# Designing a minibinder against cytochrome c

The target is a cytochrome c from Pseudomonadota: MRRMILVALGAAVLAAAQAAGEDYAFMPKGGRALLFELLDGDAAELARIAQARRSEAQWREFADVRGKVLTERERATLAAYLAVYMPLPEASLAALPPDGRDLAWNQCQSCHSLFTSHLMQDRDAQAWRNMFESPFHRGIKMSAQEREEFARYSALNMPMKADDVPPELRF

The starting design is a 67-residue minibinder: SEEARIRLVFDDFERFLDLFEVEEARAARRAAAGASRRQQRRDERLNRYAYRLARRNFLRRLELILA

In silico complex, binder last:
């Protein structure tokens, strides 16, 4: 009974995460979405990953071996996500932390359009980290881990091709 | 849905207003701590520019949804 409940909860969390990403599916998948796709409802594997303590290099090796169906950019994105967040407290197994795509869509459209201020910007991870020190950006409610995930996701995946952005968002 | 997209736009602008309040308070504290008049005018111009930009972005996003 306890194991069946945990499996059901894990499956529900993965399904909810997939549904929440539809509005911004045009953006490169973040590590949360990639992990969900890769694990395909395997709650036991999710638990093992979420409780693992690994170095960044070990997470990259994991992503390269386990994520052969993913592109190299996607594997790098997944590895960065895992390196930033894992291991998770047991209470967090029901909900994976947000990836950079989630964070950009939900938190980075208040003052500027996402298109010009983020999706078309070619910056390295340090430049993205430095953004959080500037006026207004320093007040955005993002944890240190979320800021790091956002910076790494953005450095790996931006800029996008303008044609891959829906026309109604190109302002 | 259209309603959900509109709600997101209003939520984002409200989030900006919270940030704006924090930055206005920061400018006021600097003025009280003896910031020069040049620095005070710089703070005022920056915050006013940010407000105009966010208001324009808010209106633009609504226009695109309702078109």
């Amino acid at each position: 009974m306890r194991r069946m409940i945990l499996v059901a909860l894990g499956a529900a969390v993965l399904a909810a995460a997939q549904a929440a990403g539809e509005d911004y599916a045009f953006m490169p998948k973040g590590g949360r979405a990639l992990l969900f796709e890769l694990l395909d409802g395997d709650a036991a594997e999710l638990a093992r990953i979420a409780q693992a303590r690994r170095s960044e290099a070990q997470w990259r090796e994991f992503a390269d071996v386990r994520g052969k169906v993913l592109t190299e950019r996607e594997r790098a994105t997944l590895a960065a996500y895992l390196a930033v967040y894992m291991p998770l407290p047991e209470a967090s197994l029901a909900a994976l932390p947000p990836d950079g795509r989630d964070l950009a869509w939900n938190q980075c459209q208040s003052c500027h359009s996402l298109f010009t201020s983020h999706l078309m910007q070619d910056r390295d991870a340090q430049a993205w980290r430095n953004m959080f020190e500037s006026p207004f950006h320093r007040g955005i409610k993002m944890s240190a881990q979320e800021r790091e995930e956002f910076a790494r996701y953005s450095a790996l995946n931006m800029p996008m091709k303008a044609d891959d952005v829906p026309p109604e968002l190109r302002f | 849905s259209e309603e959900a997209r509109i709600r997101l736009v209003f939520d984002d602008f409200e989030r900006f207003l919270d940030l704006f309040e924090v930055e206005e308070a920061r400018a006021a504290r600097r003025a009280a701590a003896g910031a020069s008049r040049r620095q005070q005018r710089r703070d005022e111009r920056l915050n006013r520019y940010a407000y105009r930009l966010a208001r324009r972005n808010f209106l633009r996003r609504l226009e695109l949804i309702l078109a």

The site includes two stretches of the target, Trp105 to Ser113 and Pro135 to Ile140, both largely loop, along with Phe171 at the C-terminus. The binder meets it with two helices. All structures and outcomes here come from computation, and no affinity is measured. Each variant is compared with its parent, the best design up to that point.

## E23D and R60L

Glu23, in binder helix 1, lies against target Pro135 and Phe136, hydrogen-bonds to the Phe136 backbone and forms a salt bridge with target Arg138. Arg60, in helix 2, rests on target Phe171.

The E23D/R60L variant's predicted affinity falls sharply. Leu60 still meets Phe171, and the binder's Asp23 keeps the hydrogen bond but loses Pro135 and the salt bridge. The shorter acid probably lacks reach, though either change could contribute.

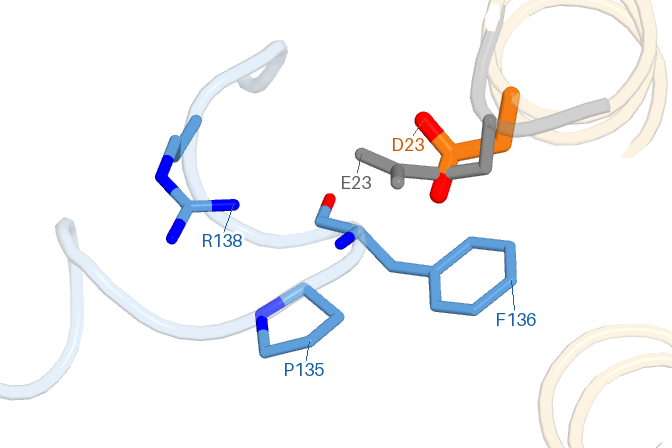
E23D near target Pro135, Phe136 and Arg138, with the old side chain gray, the new one orange and the target's residues blue. These views use one predicted model apiece and draw its polar contacts as dashes; only those that persist from model to model count as bonds in the text.

## E23Y and L64F

Two aromatic rings replace the binder's salt-bridging Glu23 and Leu64, which touches target Phe171 from helix 2.

Here's what the pair does in the model: it greatly lowers affinity. No reliable binding mode emerges, so lost charge and added bulk are only possible explanations.

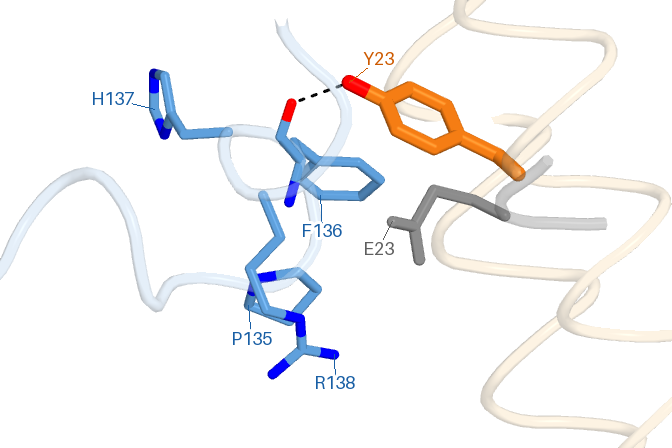
E23Y with target Pro135, Phe136, His137 and Arg138.

## F16Y

Binder Phe16, in helix 1, sits against target Ser110, Cys111 and Phe136.

If F16Y is tested, it should come out level with the parent. Tyr16 keeps Ser110 and Cys111 but leaves Phe136, so the hydroxyl seems tolerated without being useful.

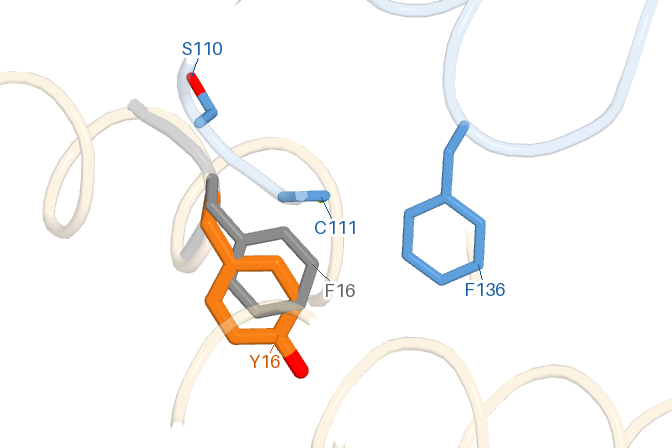
F16Y with target Ser110, Cys111 and Phe136, the old binder overlaid on the new pose.

## F16M and N57S

Phe16 changes together with Asn57 of binder helix 2, which hydrogen-bonds to the backbone of target Gln109 and Ser113 and contacts Cys111 and His112.

This variant's computed affinity decreases. The binder shifts: Met16 meets Cys111 and His112, while Ser57 only grazes target His112, Thr116 and Ser117. Losing the ring, the amide or both may loosen the original placement.

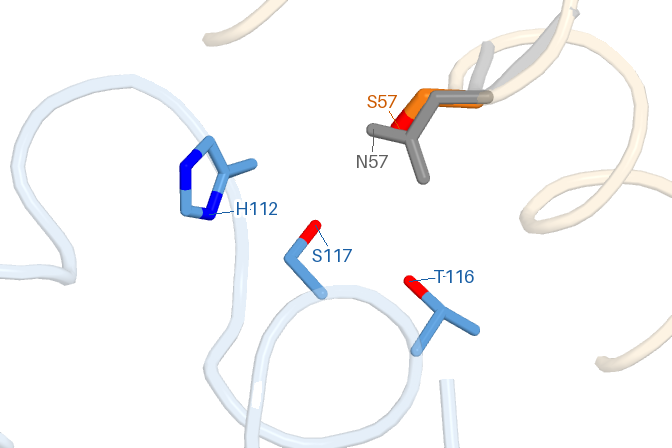
N57S with target His112, Thr116 and Ser117, the old binder overlaid on the new pose.

## E23W

Tryptophan alone replaces binder Glu23, the partner of target Phe136 and Arg138.

In the model, E23W lowers affinity drastically, and no dependable pose is found. A large neutral ring is probably a poor substitute for a carboxylate beside arginine.

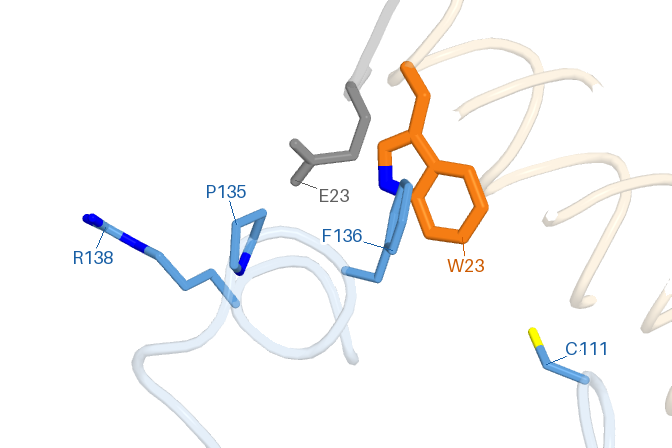
E23W with target Cys111, Pro135, Phe136 and Arg138.

## R15M and L64I

Arg15, in binder helix 1, hydrogen-bonds to the backbone of target Asn106, and binder Leu64 contacts target Phe171.

If R15M/L64I is tested, it should come out ahead of the parent. Met15 trades the hydrogen bond for packing against target Gln107 and Ser110, while Ile64 touches Glu168 as well as Phe171. Better packing at either position could explain the gain. Both changes are carried forward.

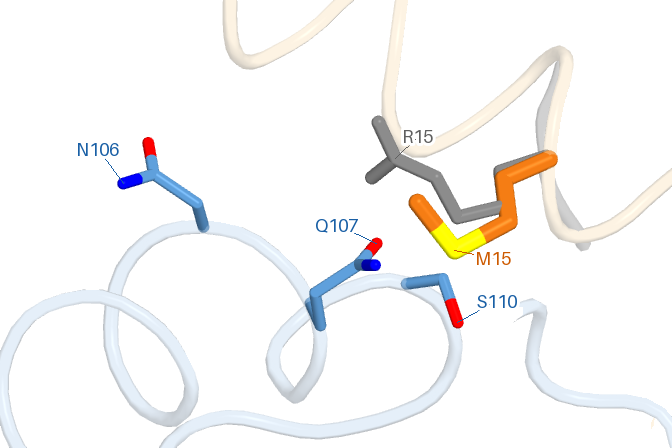
R15M with target Asn106, Gln107 and Ser110.

## R61S

Arg61, in binder helix 2, lies along target Gln109 and hydrogen-bonds to its backbone.

The R61S variant's predicted affinity drops steeply, and its pose is uncertain. Serine is probably too short to replace either interaction, which suggests that Arg61 is an anchor.

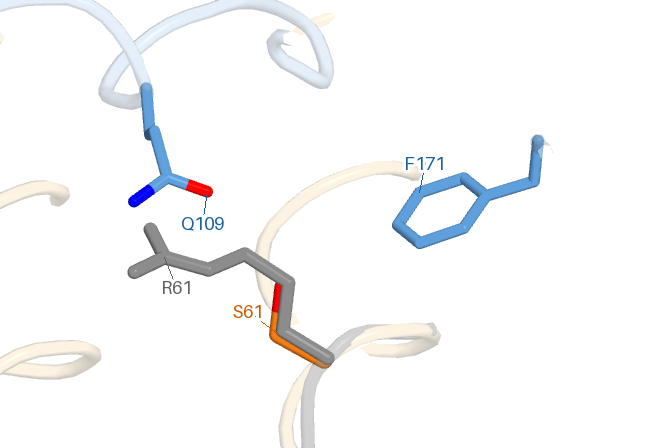
R61S with target Gln109 and Phe171, the variant overlaid on the parent's pose.

## F16V and N57Y

Binder Phe16 and Asn57 both contact target Cys111, and Asn57 bonds to the Gln109 and Ser113 backbone.

Here's what these changes are expected to do: weaken binding severely. Val16 loses target Phe136. Tyr57 touches more of the target and bonds to the Gln109 and His112 backbone, but helix 1 loses contact with target Trp105, Gln107 and Gln109. Tyrosine may wedge the partners apart, or valine may underfill its space.

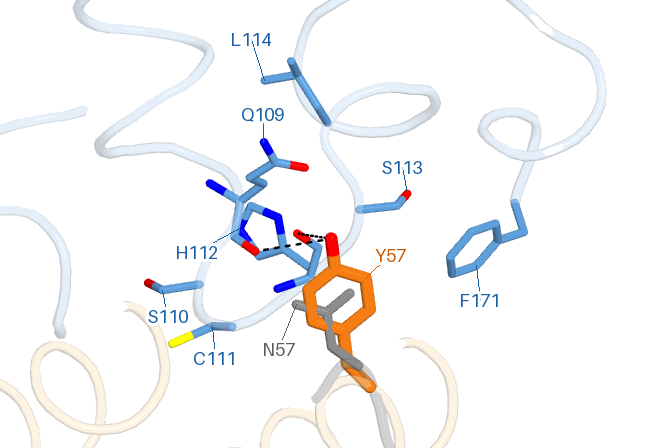
N57Y with target Gln109 through Leu114 and Phe171.

## R60K

Binder Arg60 rests on target Phe171.

If tested, R60K should roughly match the parent. Lys60 keeps that contact, presumably because it also offers a long chain with a positive tip.

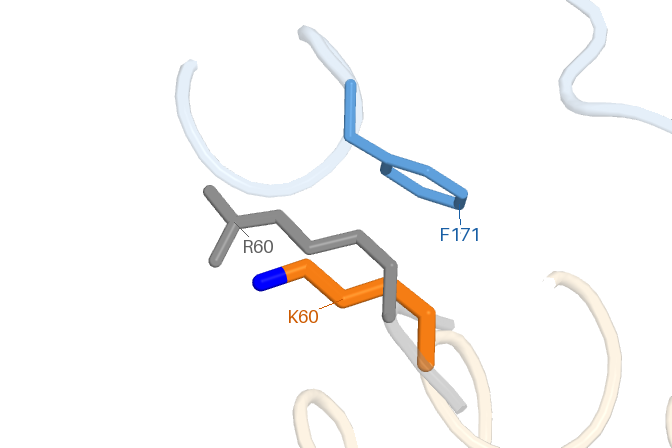
R60K with target Phe171.

## A50T

Ala50, in binder helix 2, touches target Phe136 with its methyl group.

The A50T variant's modelled affinity increases. Thr50 stays against Phe136, and binder Leu53 now reaches target Cys111. The slightly larger, branched side chain may fill the space beside the ring better. This variant becomes the parent.

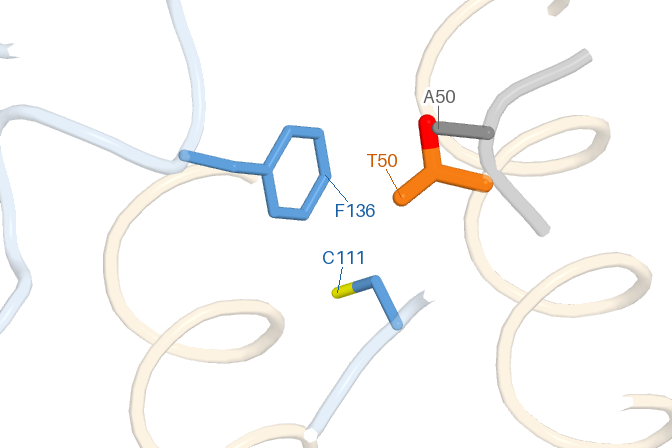
A50T with target Cys111 and Phe136.

## N47L

Asn47, in binder helix 2, also borders target Phe136.

N47L leaves predicted affinity essentially unchanged. Leu47 hardly reaches the ring, while binder Leu46 picks up contact with it, perhaps compensating.

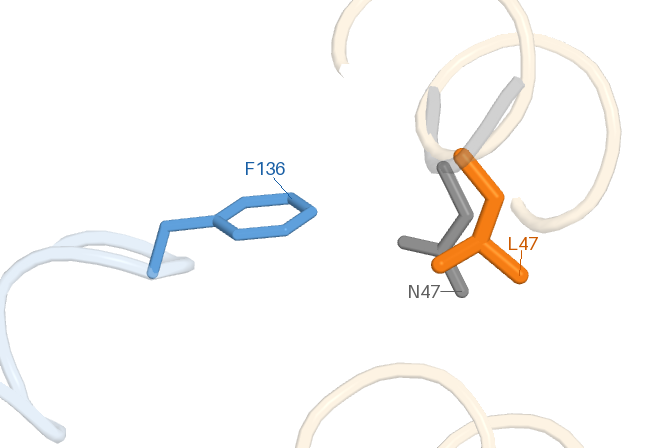
N47L with target Phe136.

## L8E and L53I

In the parent, Leu8 of binder helix 1 leans on target Trp105, and Leu53 of helix 2 on target Cys111 and His112.

If L8E/L53I is tested, it should trail the parent. Glu8 lands near the target's Asp23, and Ile53 only brushes Cys111. Charge repulsion and looser packing are both plausible causes.

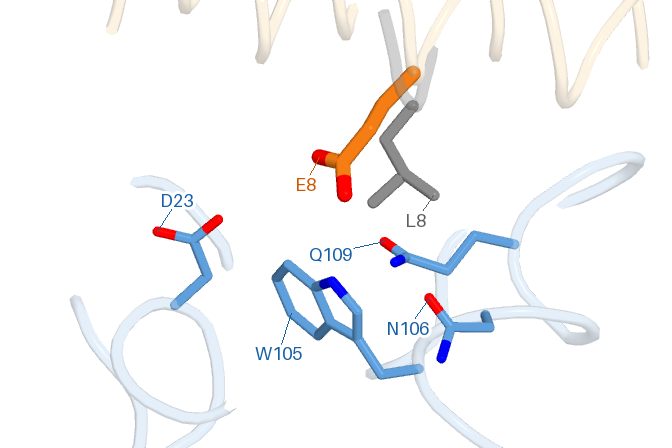
L8E with target Asp23, Trp105, Asn106 and Gln109.

## L8S

Serine replaces binder Leu8, the neighbor of target Trp105.

The L8S variant's computed affinity is about the same. Ser8 makes no lasting contact with the target, so leucine's packing here apparently contributes little.

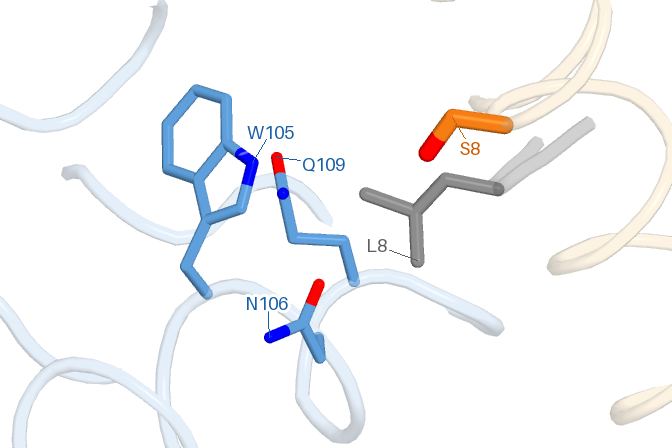
L8S with target Trp105, Asn106 and Gln109.

## F20Y

Phe20, in binder helix 1, contacts target Phe136.

Here's what F20Y does to predicted affinity: very little. Tyr20 keeps the contact, suggesting that either ring serves.

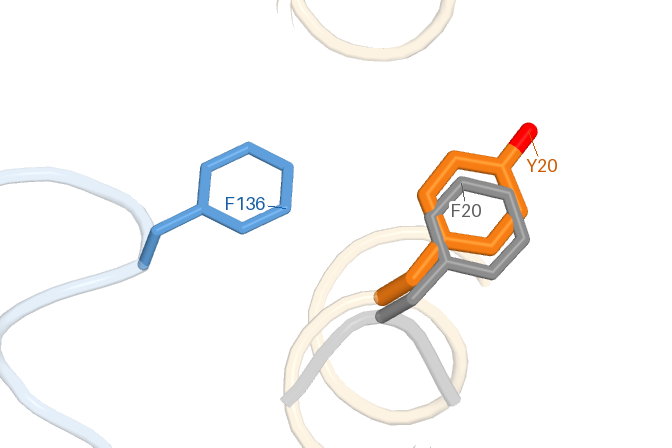
F20Y with target Phe136.

## R60D

An acid replaces binder Arg60 beside target Phe171.

If tested, R60D should fall behind the parent. Asp60 still touches Phe171, but binder Asn47 and Leu53 lose target Phe136 and Cys111, respectively. Since lysine is tolerated, length or positive charge probably matters here.

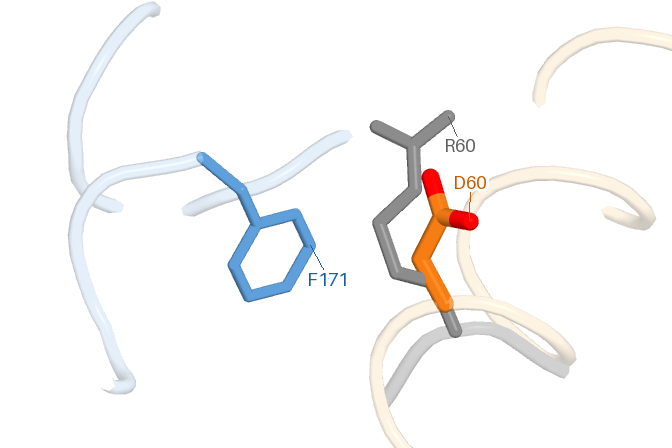
R60D with target Phe171.

## L8K

Lysine replaces binder Leu8, which lies against target Trp105.

The L8K variant's predicted affinity rises. Lys8 keeps that packing and adds hydrogen bonds to the backbone of target Trp105 and Asn106. Its long chain likely delivers an amino group to carbonyls that leucine cannot bond with and serine cannot reach. L8K is carried forward.

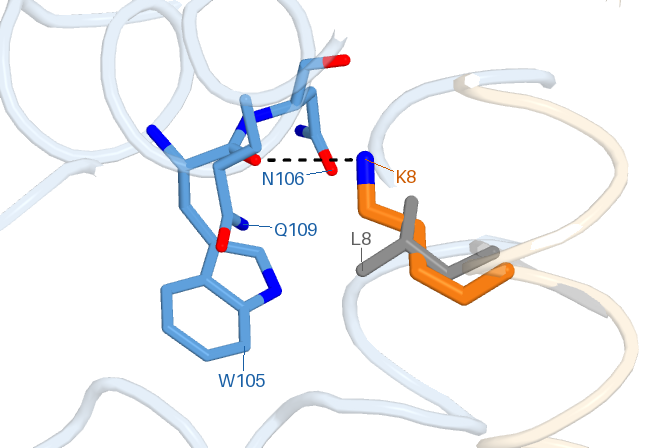
L8K with target Trp105, Asn106 and Gln109.

## E23D

Binder Glu23, still engaging target Pro135, Phe136 and Arg138, is shortened by one methylene with no accompanying change.

In the model, E23D lowers affinity. The binder's Asp23 touches Phe136 but loses Pro135, the backbone hydrogen bond and the salt bridge. Because the charge is preserved, reach is the likely problem.

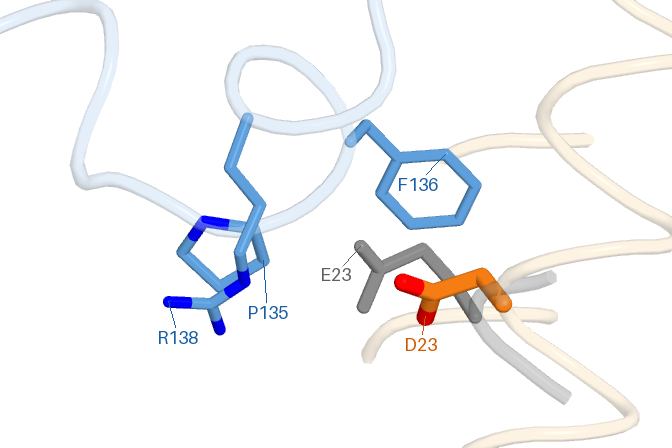
E23D with target Pro135, Phe136 and Arg138.

## F20Y with Lys8 present

Binder Phe20, against target Phe136, becomes tyrosine in the current parent.

If tested, this variant should come out even with the parent. Tyr20 again sits on Phe136, with no apparent benefit from its hydroxyl.

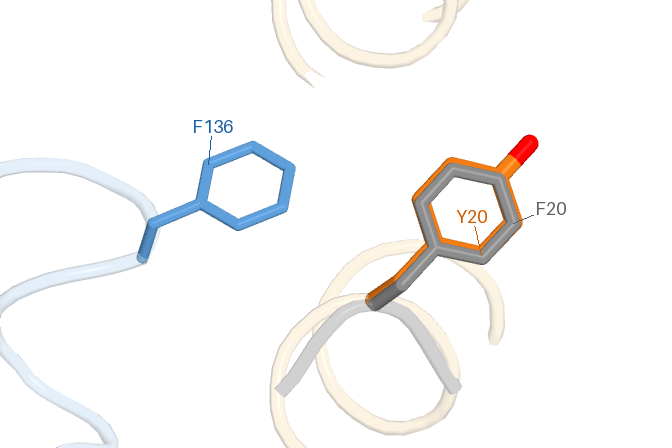
F20Y with target Phe136.

## K8Y and D12V

Binder Lys8 bonds to the backbone of target Trp105 and Asn106, while Asp12, one helical turn along, contacts target Gln109.

The K8Y/D12V variant's predicted affinity decreases greatly. No trustworthy pose remains to explain why, although losing lysine's hydrogen bonds may contribute.

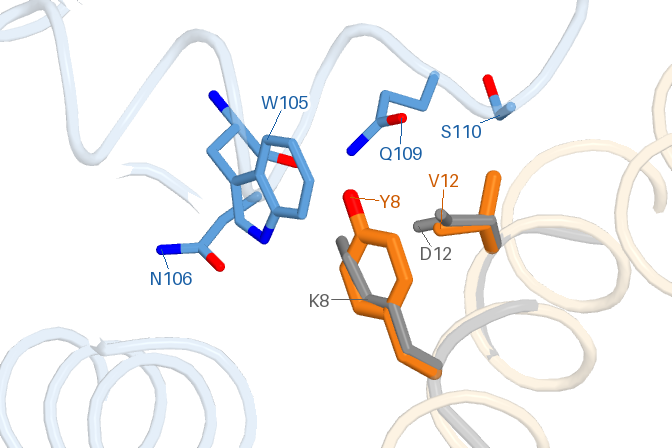
K8Y and D12V with target Trp105, Asn106, Gln109 and Ser110, the variant overlaid on the parent's pose.

## What this target wants from a binder

The best design carries L8K, R15M, A50T and L64I. It has a confidently modelled interface and is predicted to bind far better than the starting design.

Its sequence is: SEEARIRKVFDDFEMFLDLFEVEEARAARRAAAGASRRQQRRDERLNRYTYRLARRNFLRRLEIILA

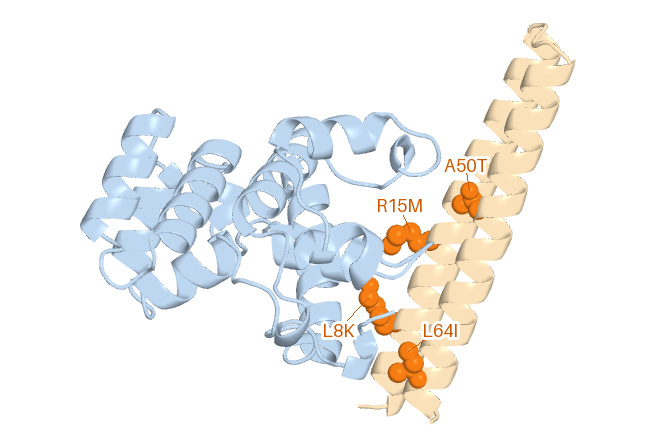
The final complex, with the target pale blue, the binder pale orange and the changed side chains as orange spheres.

The predictions favor polar side chains long enough to reach the target's backbone. Binder Glu23 bonds to target Phe136 and pairs with Arg138, binder Arg61 bonds to target Gln109, and binder Lys8 bonds to target Trp105 and Asn106. Binder Asn57 also engages the backbone and seems worth keeping, though it is changed only together with Phe16.

Around target Phe136, the predictions favor threonine over alanine at binder position 50 and accept phenylalanine or tyrosine at 16 and 20. Beside target Phe171, position 60 takes arginine or lysine. Met15 and Ile64 are favored as a pair, with their separate contributions unknown.

The predictions argue against shortening Glu23 or Arg61, placing a large ring at 23, or putting aspartate at 60. An acid at 8, near the target's Asp23, is also suspect, though the evidence comes only from a double change.